# A helical minibinder against an M67 metallopeptidase

The starting design is an 82-residue minibinder that lays two helices, joined by a long loop, against an M67 family metallopeptidase from Parasphingopyxis.

Target sequence: MKLNIARSAYDRVLDHCAATPAVEACGLLIGRSGHVERAVPTPNRARNPAIAFEIDPSALFAAIRDERAGKYRVLGHFHSHPGGEAQPSDRDREMALDVGRYWVIVVSGRMAAWQVVAPGQFAAVELCLASGGAEGQ

Starting binder: QTEEELDAEIDRLLDELERRMQAFRKFMERLREKMEPAPKPDSPGDGDPGAKRISDSGLDRLEHSMVRAFIKLYEALYRLPR

Binder M21, V67, I71 and Y74 cover a hydrophobic patch formed by target P57, L60, F61 and I64. Around it, the binder makes salt bridges to target R47, E54, R65, E67 and D98. All structures and binding effects here are computed, not measured. Each design is compared with its parent, the best design up to that point.

## Q22N/R25Y/D56Y

Predicted affinity is essentially unchanged by Q22N/R25Y/D56Y, so the parent stays. Binder Y25 trades a salt bridge with target E54 for a hydrogen bond and rests against R45 and P57. The other replacements give up bonds to target S58 and R47, perhaps cancelling any gain.

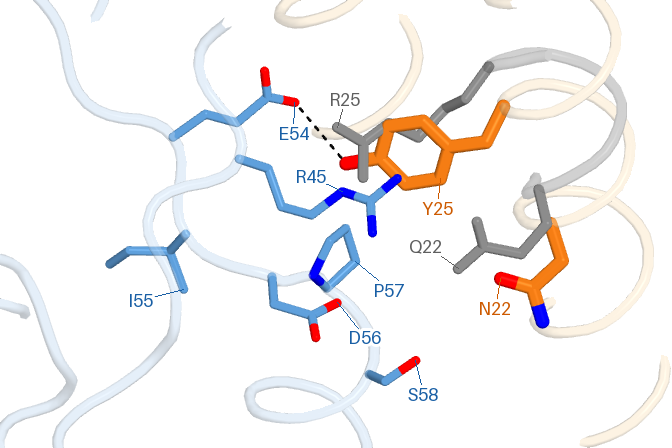
R25Y and Q22N near target R45, E54, P57 and S58, with old side chains gray, new ones orange and target residues blue. Throughout, dashed lines are the polar contacts of just the one model drawn; the discussion ignores those that don't recur across predictions.

## R68Q/Y74N

R68Q/Y74N is predicted to be harmless but no improvement, and is set aside. Binder Q68 still touches target L97 without the salt bridge to D98, while N74 keeps only target F61. A new salt bridge from binder D7 to target R68 may compensate.

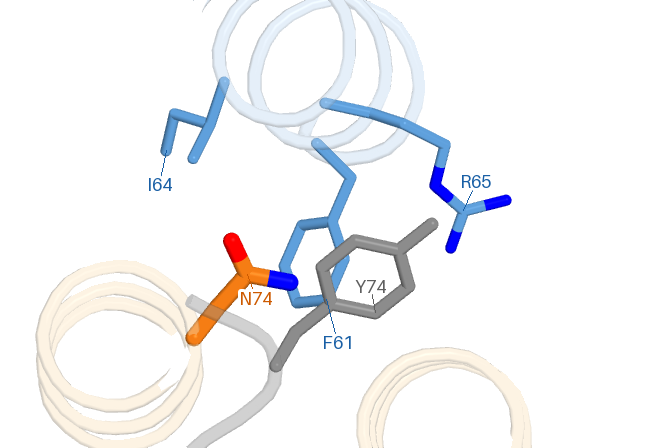
Y74N beside target F61, I64 and R65.

## R32Q/D60T/H64Q/E75Q

With R32Q/D60T/H64Q/E75Q, predicted binding is weaker, and the design is dropped. The model cannot place it reliably. In the parent, binder D60 pairs with target R47 and H64 bonds to the backbone of target M95; losing either could matter.

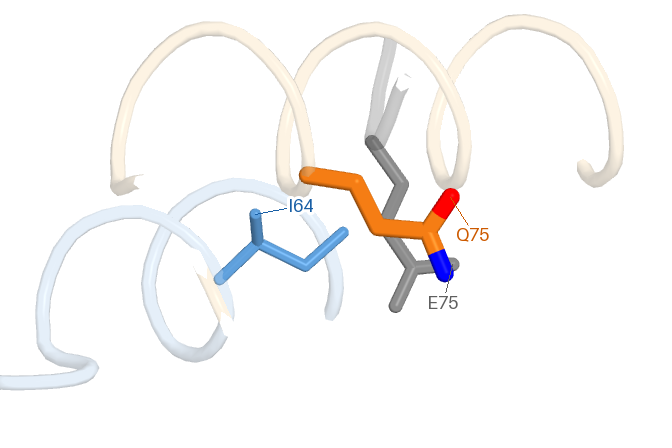
E75Q beside target I64, with the variant laid onto the parent's pose.

## R32Y/Y78R

R32Y/Y78R is predicted to bind about as well as the parent, which is retained. Binder Y32 removes a positive charge next to target R47, and R78 lies along target I64, E67 and R68. Salt bridges are both gained and lost elsewhere.

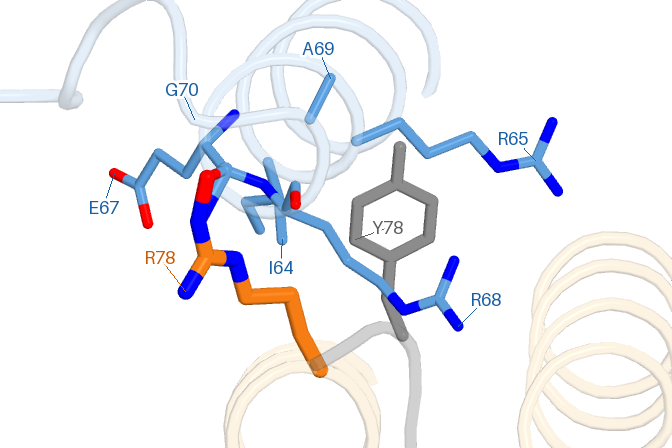
Y78R near target I64, R65, E67 and R68.

## R25Y/P39E

R25Y/P39E is expected to enhance affinity and becomes the parent. Binder Y25 exchanges the salt bridge to target E54 for packing against R45 and P57, and binder I71 also reaches target P57. Since binder position 39 makes no lasting contact, the aromatic ring is the likelier contributor, though it is not isolated.

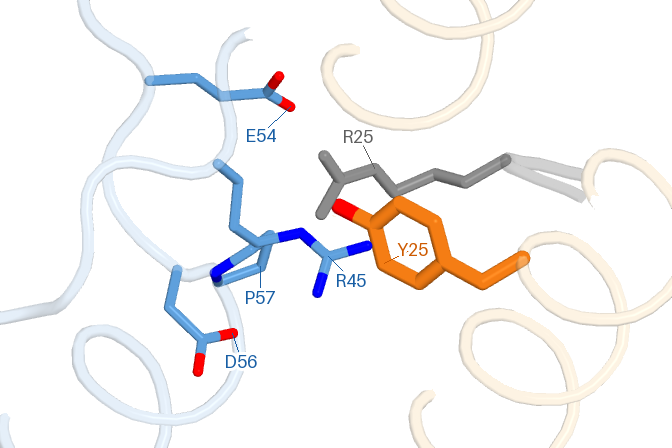
R25Y among target R45, E54, D56 and P57.

## D56S/D60V/Y74W

Predicted affinity falls with D56S/D60V/Y74W, which is discarded. Its placement is uncertain. It removes binder acids near target R47, including the salt-bridging D56, and puts a larger ring where Y74 meets target F61 and R65. Either change might be responsible.

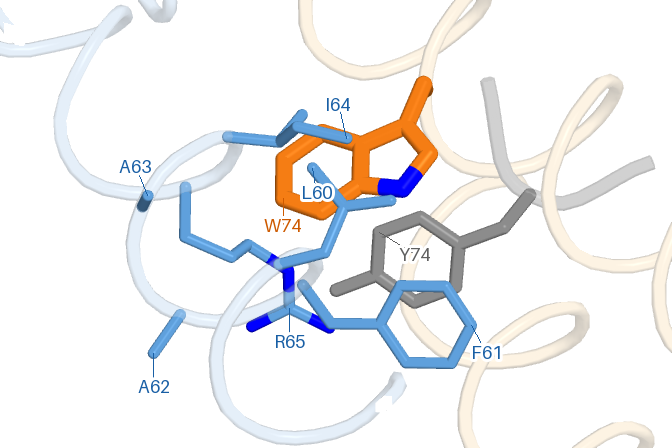
Y74W near target F61, I64 and R65, with the variant overlaid on the parent's pose.

## E75A/Y78R/P81A

E75A/Y78R/P81A is predicted to bind far better and is carried forward. The binder shifts on the target. Its R78 leaves target I64 and R68 to form salt bridges with E67 and D98, despite nearby R73 and R101. Binder A75 gives up a salt bridge to target R101 and sits against D98, while binder A81, D7 and I10 engage target R68.

Y78R brought no predicted gain alongside R32Y, so context seems to matter. Perhaps trimming binder E75 lets the helix approach the acidic D98 of the target.

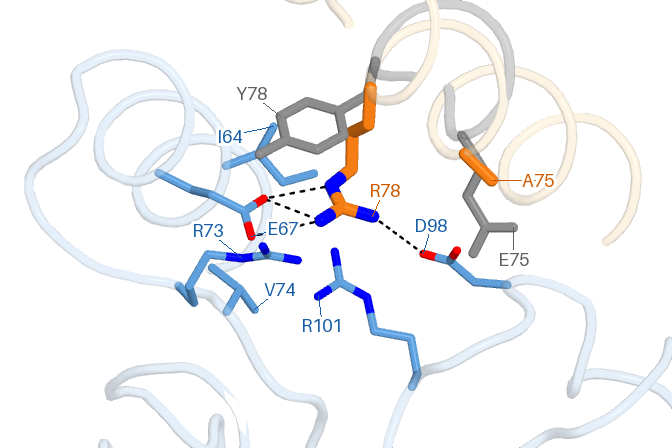
Y78R and E75A near target E67, R73, D98 and R101, with the old binder laid onto the new pose.

## D7I/E18D/R68F

D7I/E18D/R68F is expected to reduce affinity sharply and is not kept. No dependable complex emerges. The replacements remove the acid facing target R68, shorten the one paired with target R65, and eliminate a side-chain hydrogen-bond donor beside the backbone of target E94.

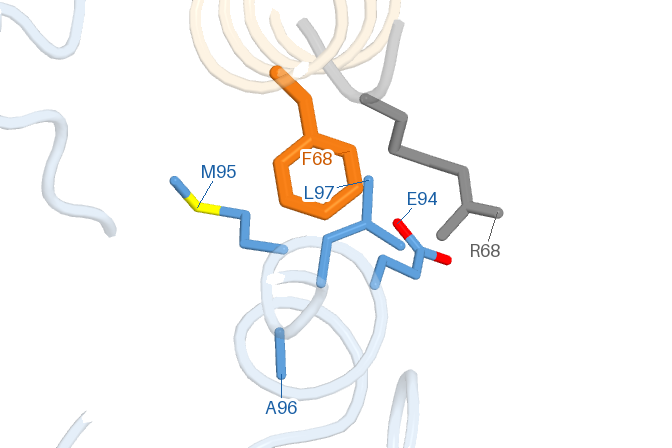
R68F beside target E94, M95 and L97.

## M21Y/K72H/A75Y/R79I

Predicted binding is much weaker for M21Y/K72H/A75Y/R79I, so the parent stands. The docking is unresolved, but tyrosines may crowd the places where binder M21 meets target P57 and F61 and binder A75 meets D98. Binder I79 also cannot keep the salt bridge to target D98.

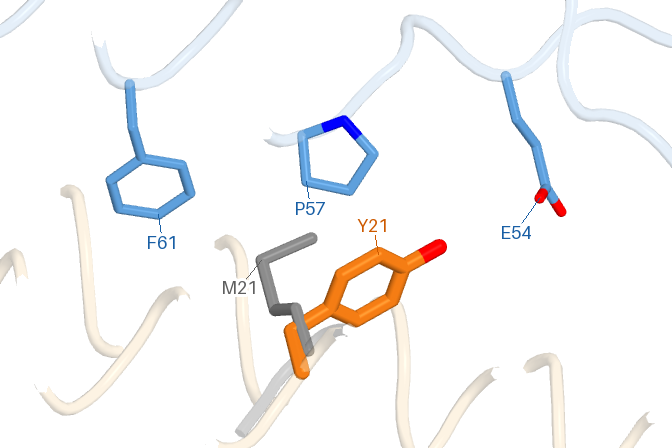
M21Y near target E54, P57 and F61, with the variant superimposed on the parent's pose.

## D7M/M21P/R78T

D7M/M21P/R78T is predicted to be very harmful and is dropped. Without a trustworthy model, the cause is open. The charges pairing with target R68, E67 and D98 at binder positions 7 and 78 disappear, and proline probably distorts the first helix over target P57 and F61.

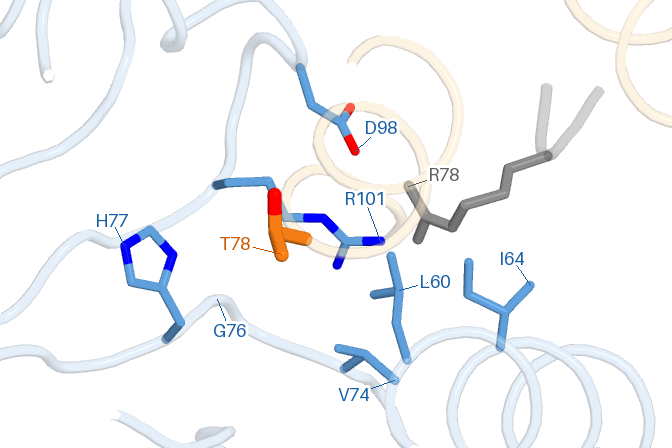
R78T near target I64, V74, D98 and R101, with the variant laid onto the parent's pose.

## E18F/Y25I/R68L

Predicted affinity drops steeply with E18F/Y25I/R68L, and the parent remains. This design finds no clear seat. Its hydrophobic side chains cannot reproduce binder E18's salt bridge to target R65 or binder R68's bond to the E94 backbone, and the ring over target P57 is gone.

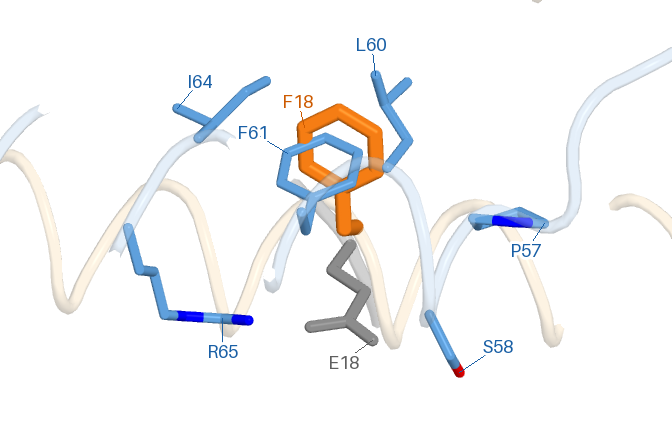
E18F near target S58, F61 and R65, with the variant overlaid on the parent's pose.

## E18D/I71H

E18D/I71H is predicted to bind far worse and is set aside. The shorter binder D18 bonds to target S58 in place of pairing with R65. Binder H71 leaves target L97 and bonds to E54, still touching M95. The new hydrogen bonds apparently do not repay the lost salt bridge and hydrophobic contact.

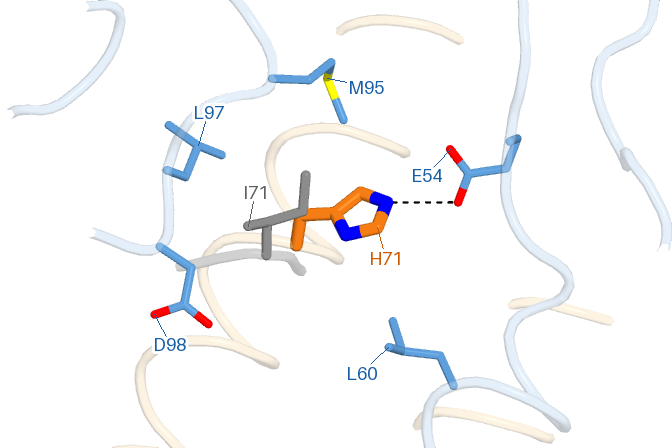
I71H among target E54, L60, M95 and L97.

## L14Y/S57A/V67L

Predicted affinity rises with L14Y/S57A/V67L, making it the parent. Binder Y14 keeps target F61 and I64 and extends to R68, while binder L67 adds target E54 to its contact with M95. Binder A57 stays off the interface. Broader coverage plausibly outweighs the losses, which include binder R78's salt bridge to target E67.

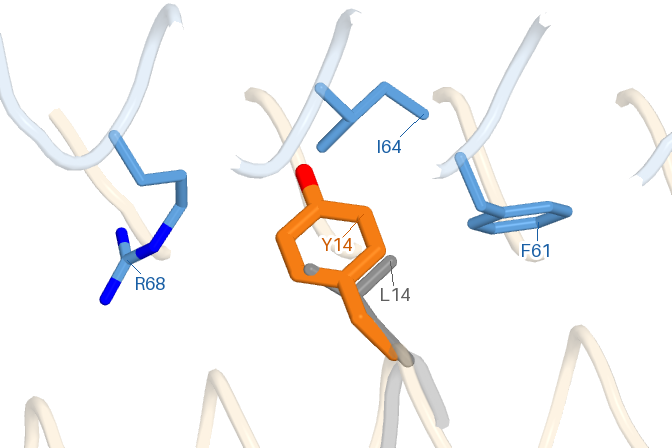
L14Y against target F61, I64 and R68.

## D7S/D48G/E63H/I71L

D7S/D48G/E63H/I71L is predicted to be helpful and is adopted. Binder H63 replaces an acid uncomfortably close to target E54, hydrogen-bonds to it and touches R47. That relief is an attractive explanation, though unproven. Binder S7 holds target R68 through hydrogen bonds instead of a salt bridge, L71 keeps target M95 but not L97, and G48 lies in the loop without steady contact.

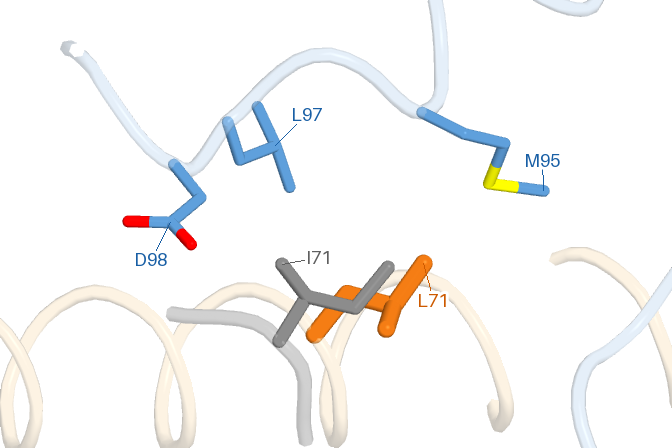
I71L beside target M95, L97 and D98.

## D11F/L71D

D11F/L71D is expected to reduce affinity greatly and is discarded. No reliable arrangement is found. Binder position 11 loses the charge that pairs with target R68, and D71 would put a carboxylate against the hydrophobic target M95, probably at a desolvation cost.

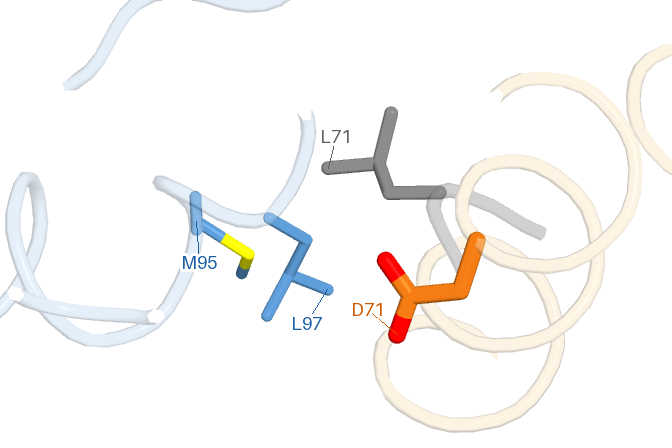
L71D near target M95 and L97, with the variant superimposed on the parent's pose.

## R32W/Y74L

Predicted binding holds about level with R32W/Y74L, and the parent is kept. Binder W32 replaces a like charge beside target R47 with a ring, but binder L59, D60 and H63 lose that arginine. Binder L74 retains target F61 while releasing L60 and I64, again suggesting that tyrosine is dispensable here.

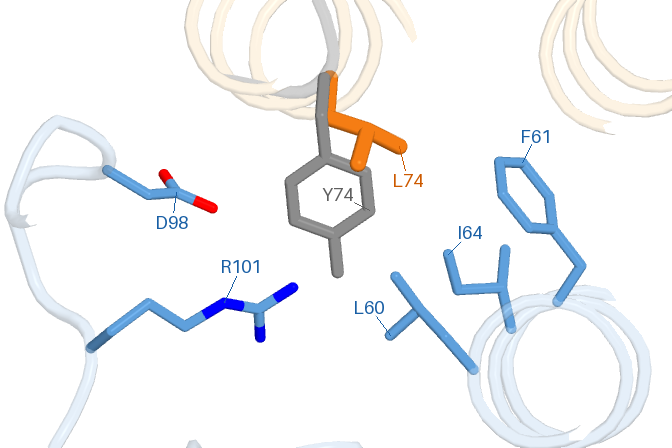
Y74L near target L60, F61 and I64.

## E18Q/L59Y/R82K

E18Q/L59Y/R82K is predicted to bind much worse and is not retained. Its position on the target is uncertain. Binder Q18 has glutamate's length without the charge for target R65, and Y59 adds bulk beside target R47. Binder R82 has no stable contact to lose.

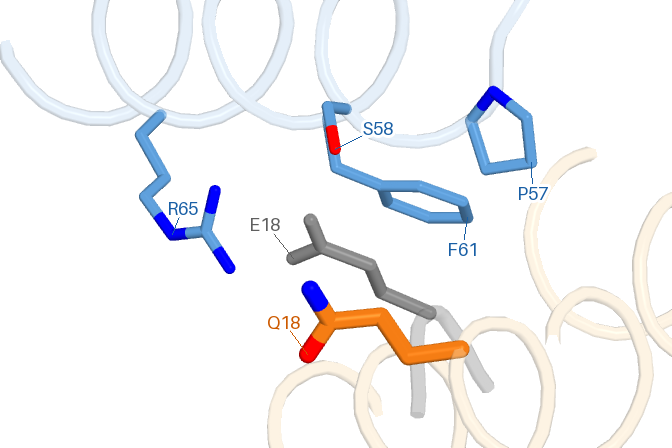
E18Q near target S58, F61 and R65, with the variant laid onto the parent's pose.

## D15K/E18K/L67P/A75L

For D15K/E18K/L67P/A75L, predicted affinity falls a long way, leaving the parent in place. The complex cannot be modelled with confidence. The binder's acids at target R65 become lysines that should repel it, proline likely disrupts the second helix, and L75 may crowd target L97 and D98.

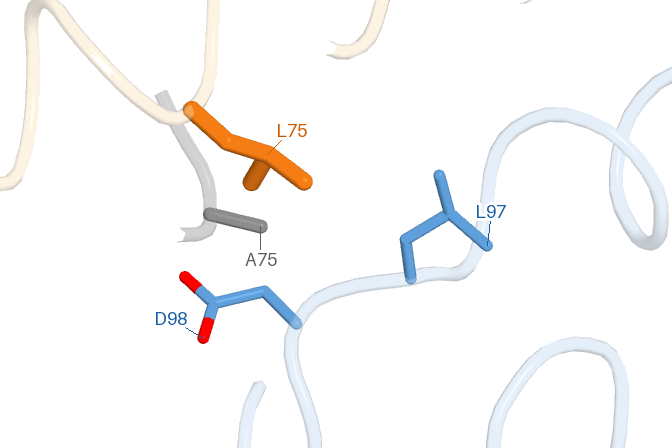
A75L beside target L97 and D98.

## What this target wants from a binder

The best design combines R25Y/P39E, E75A/Y78R/P81A, L14Y/S57A/V67L and D7S/D48G/E63H/I71L. It is predicted to bind far better than the start, through a confidently modelled interface.

Final binder: QTEEELSAEIDRLYDELERRMQAFYKFMERLREKMEPAEKPDSPGDGGPGAKRISDAGLDRLHHSMLRAFLKLYAALRRLAR

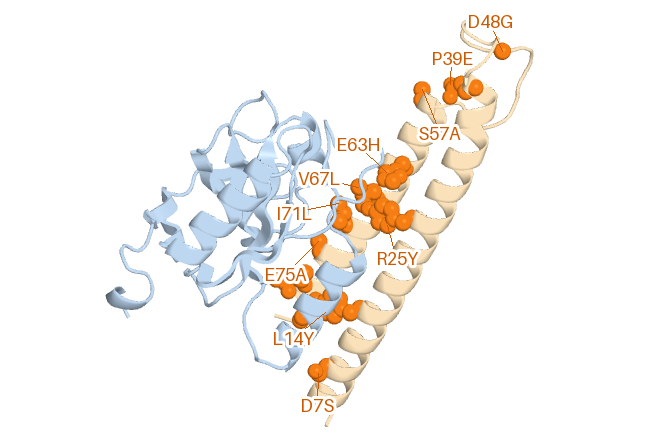
The final complex, with the target pale blue, the binder pale orange and side chains that differ from the start as orange spheres.

Because replacements came in groups, individual preferences are inferences. The predictions favor hydrophobic cover for target P57, F61 and I64, supplied by binder Y14, L17, M21 and Y25, with aliphatic side chains at binder 67 and 71 against target M95. Binder Y74 adds to that cover, though smaller residues appear tolerated.

Around this core, they favor complementary polar groups. Binder D15 and E18 pair with target R65, and every design that replaces E18 is predicted to bind much worse. Binder S7 and D11 hold target R68, while binder H63 suits target E54. Binder R78 reaches target E67 and D98, apparently helped by a small residue at binder 75.

The predictions argue against proline within the contacting helices, polar or charged residues at binder 71, bulk at binder 75, and hydrophobic replacements for the polar contacts at binder 7, 11, 18 and 68.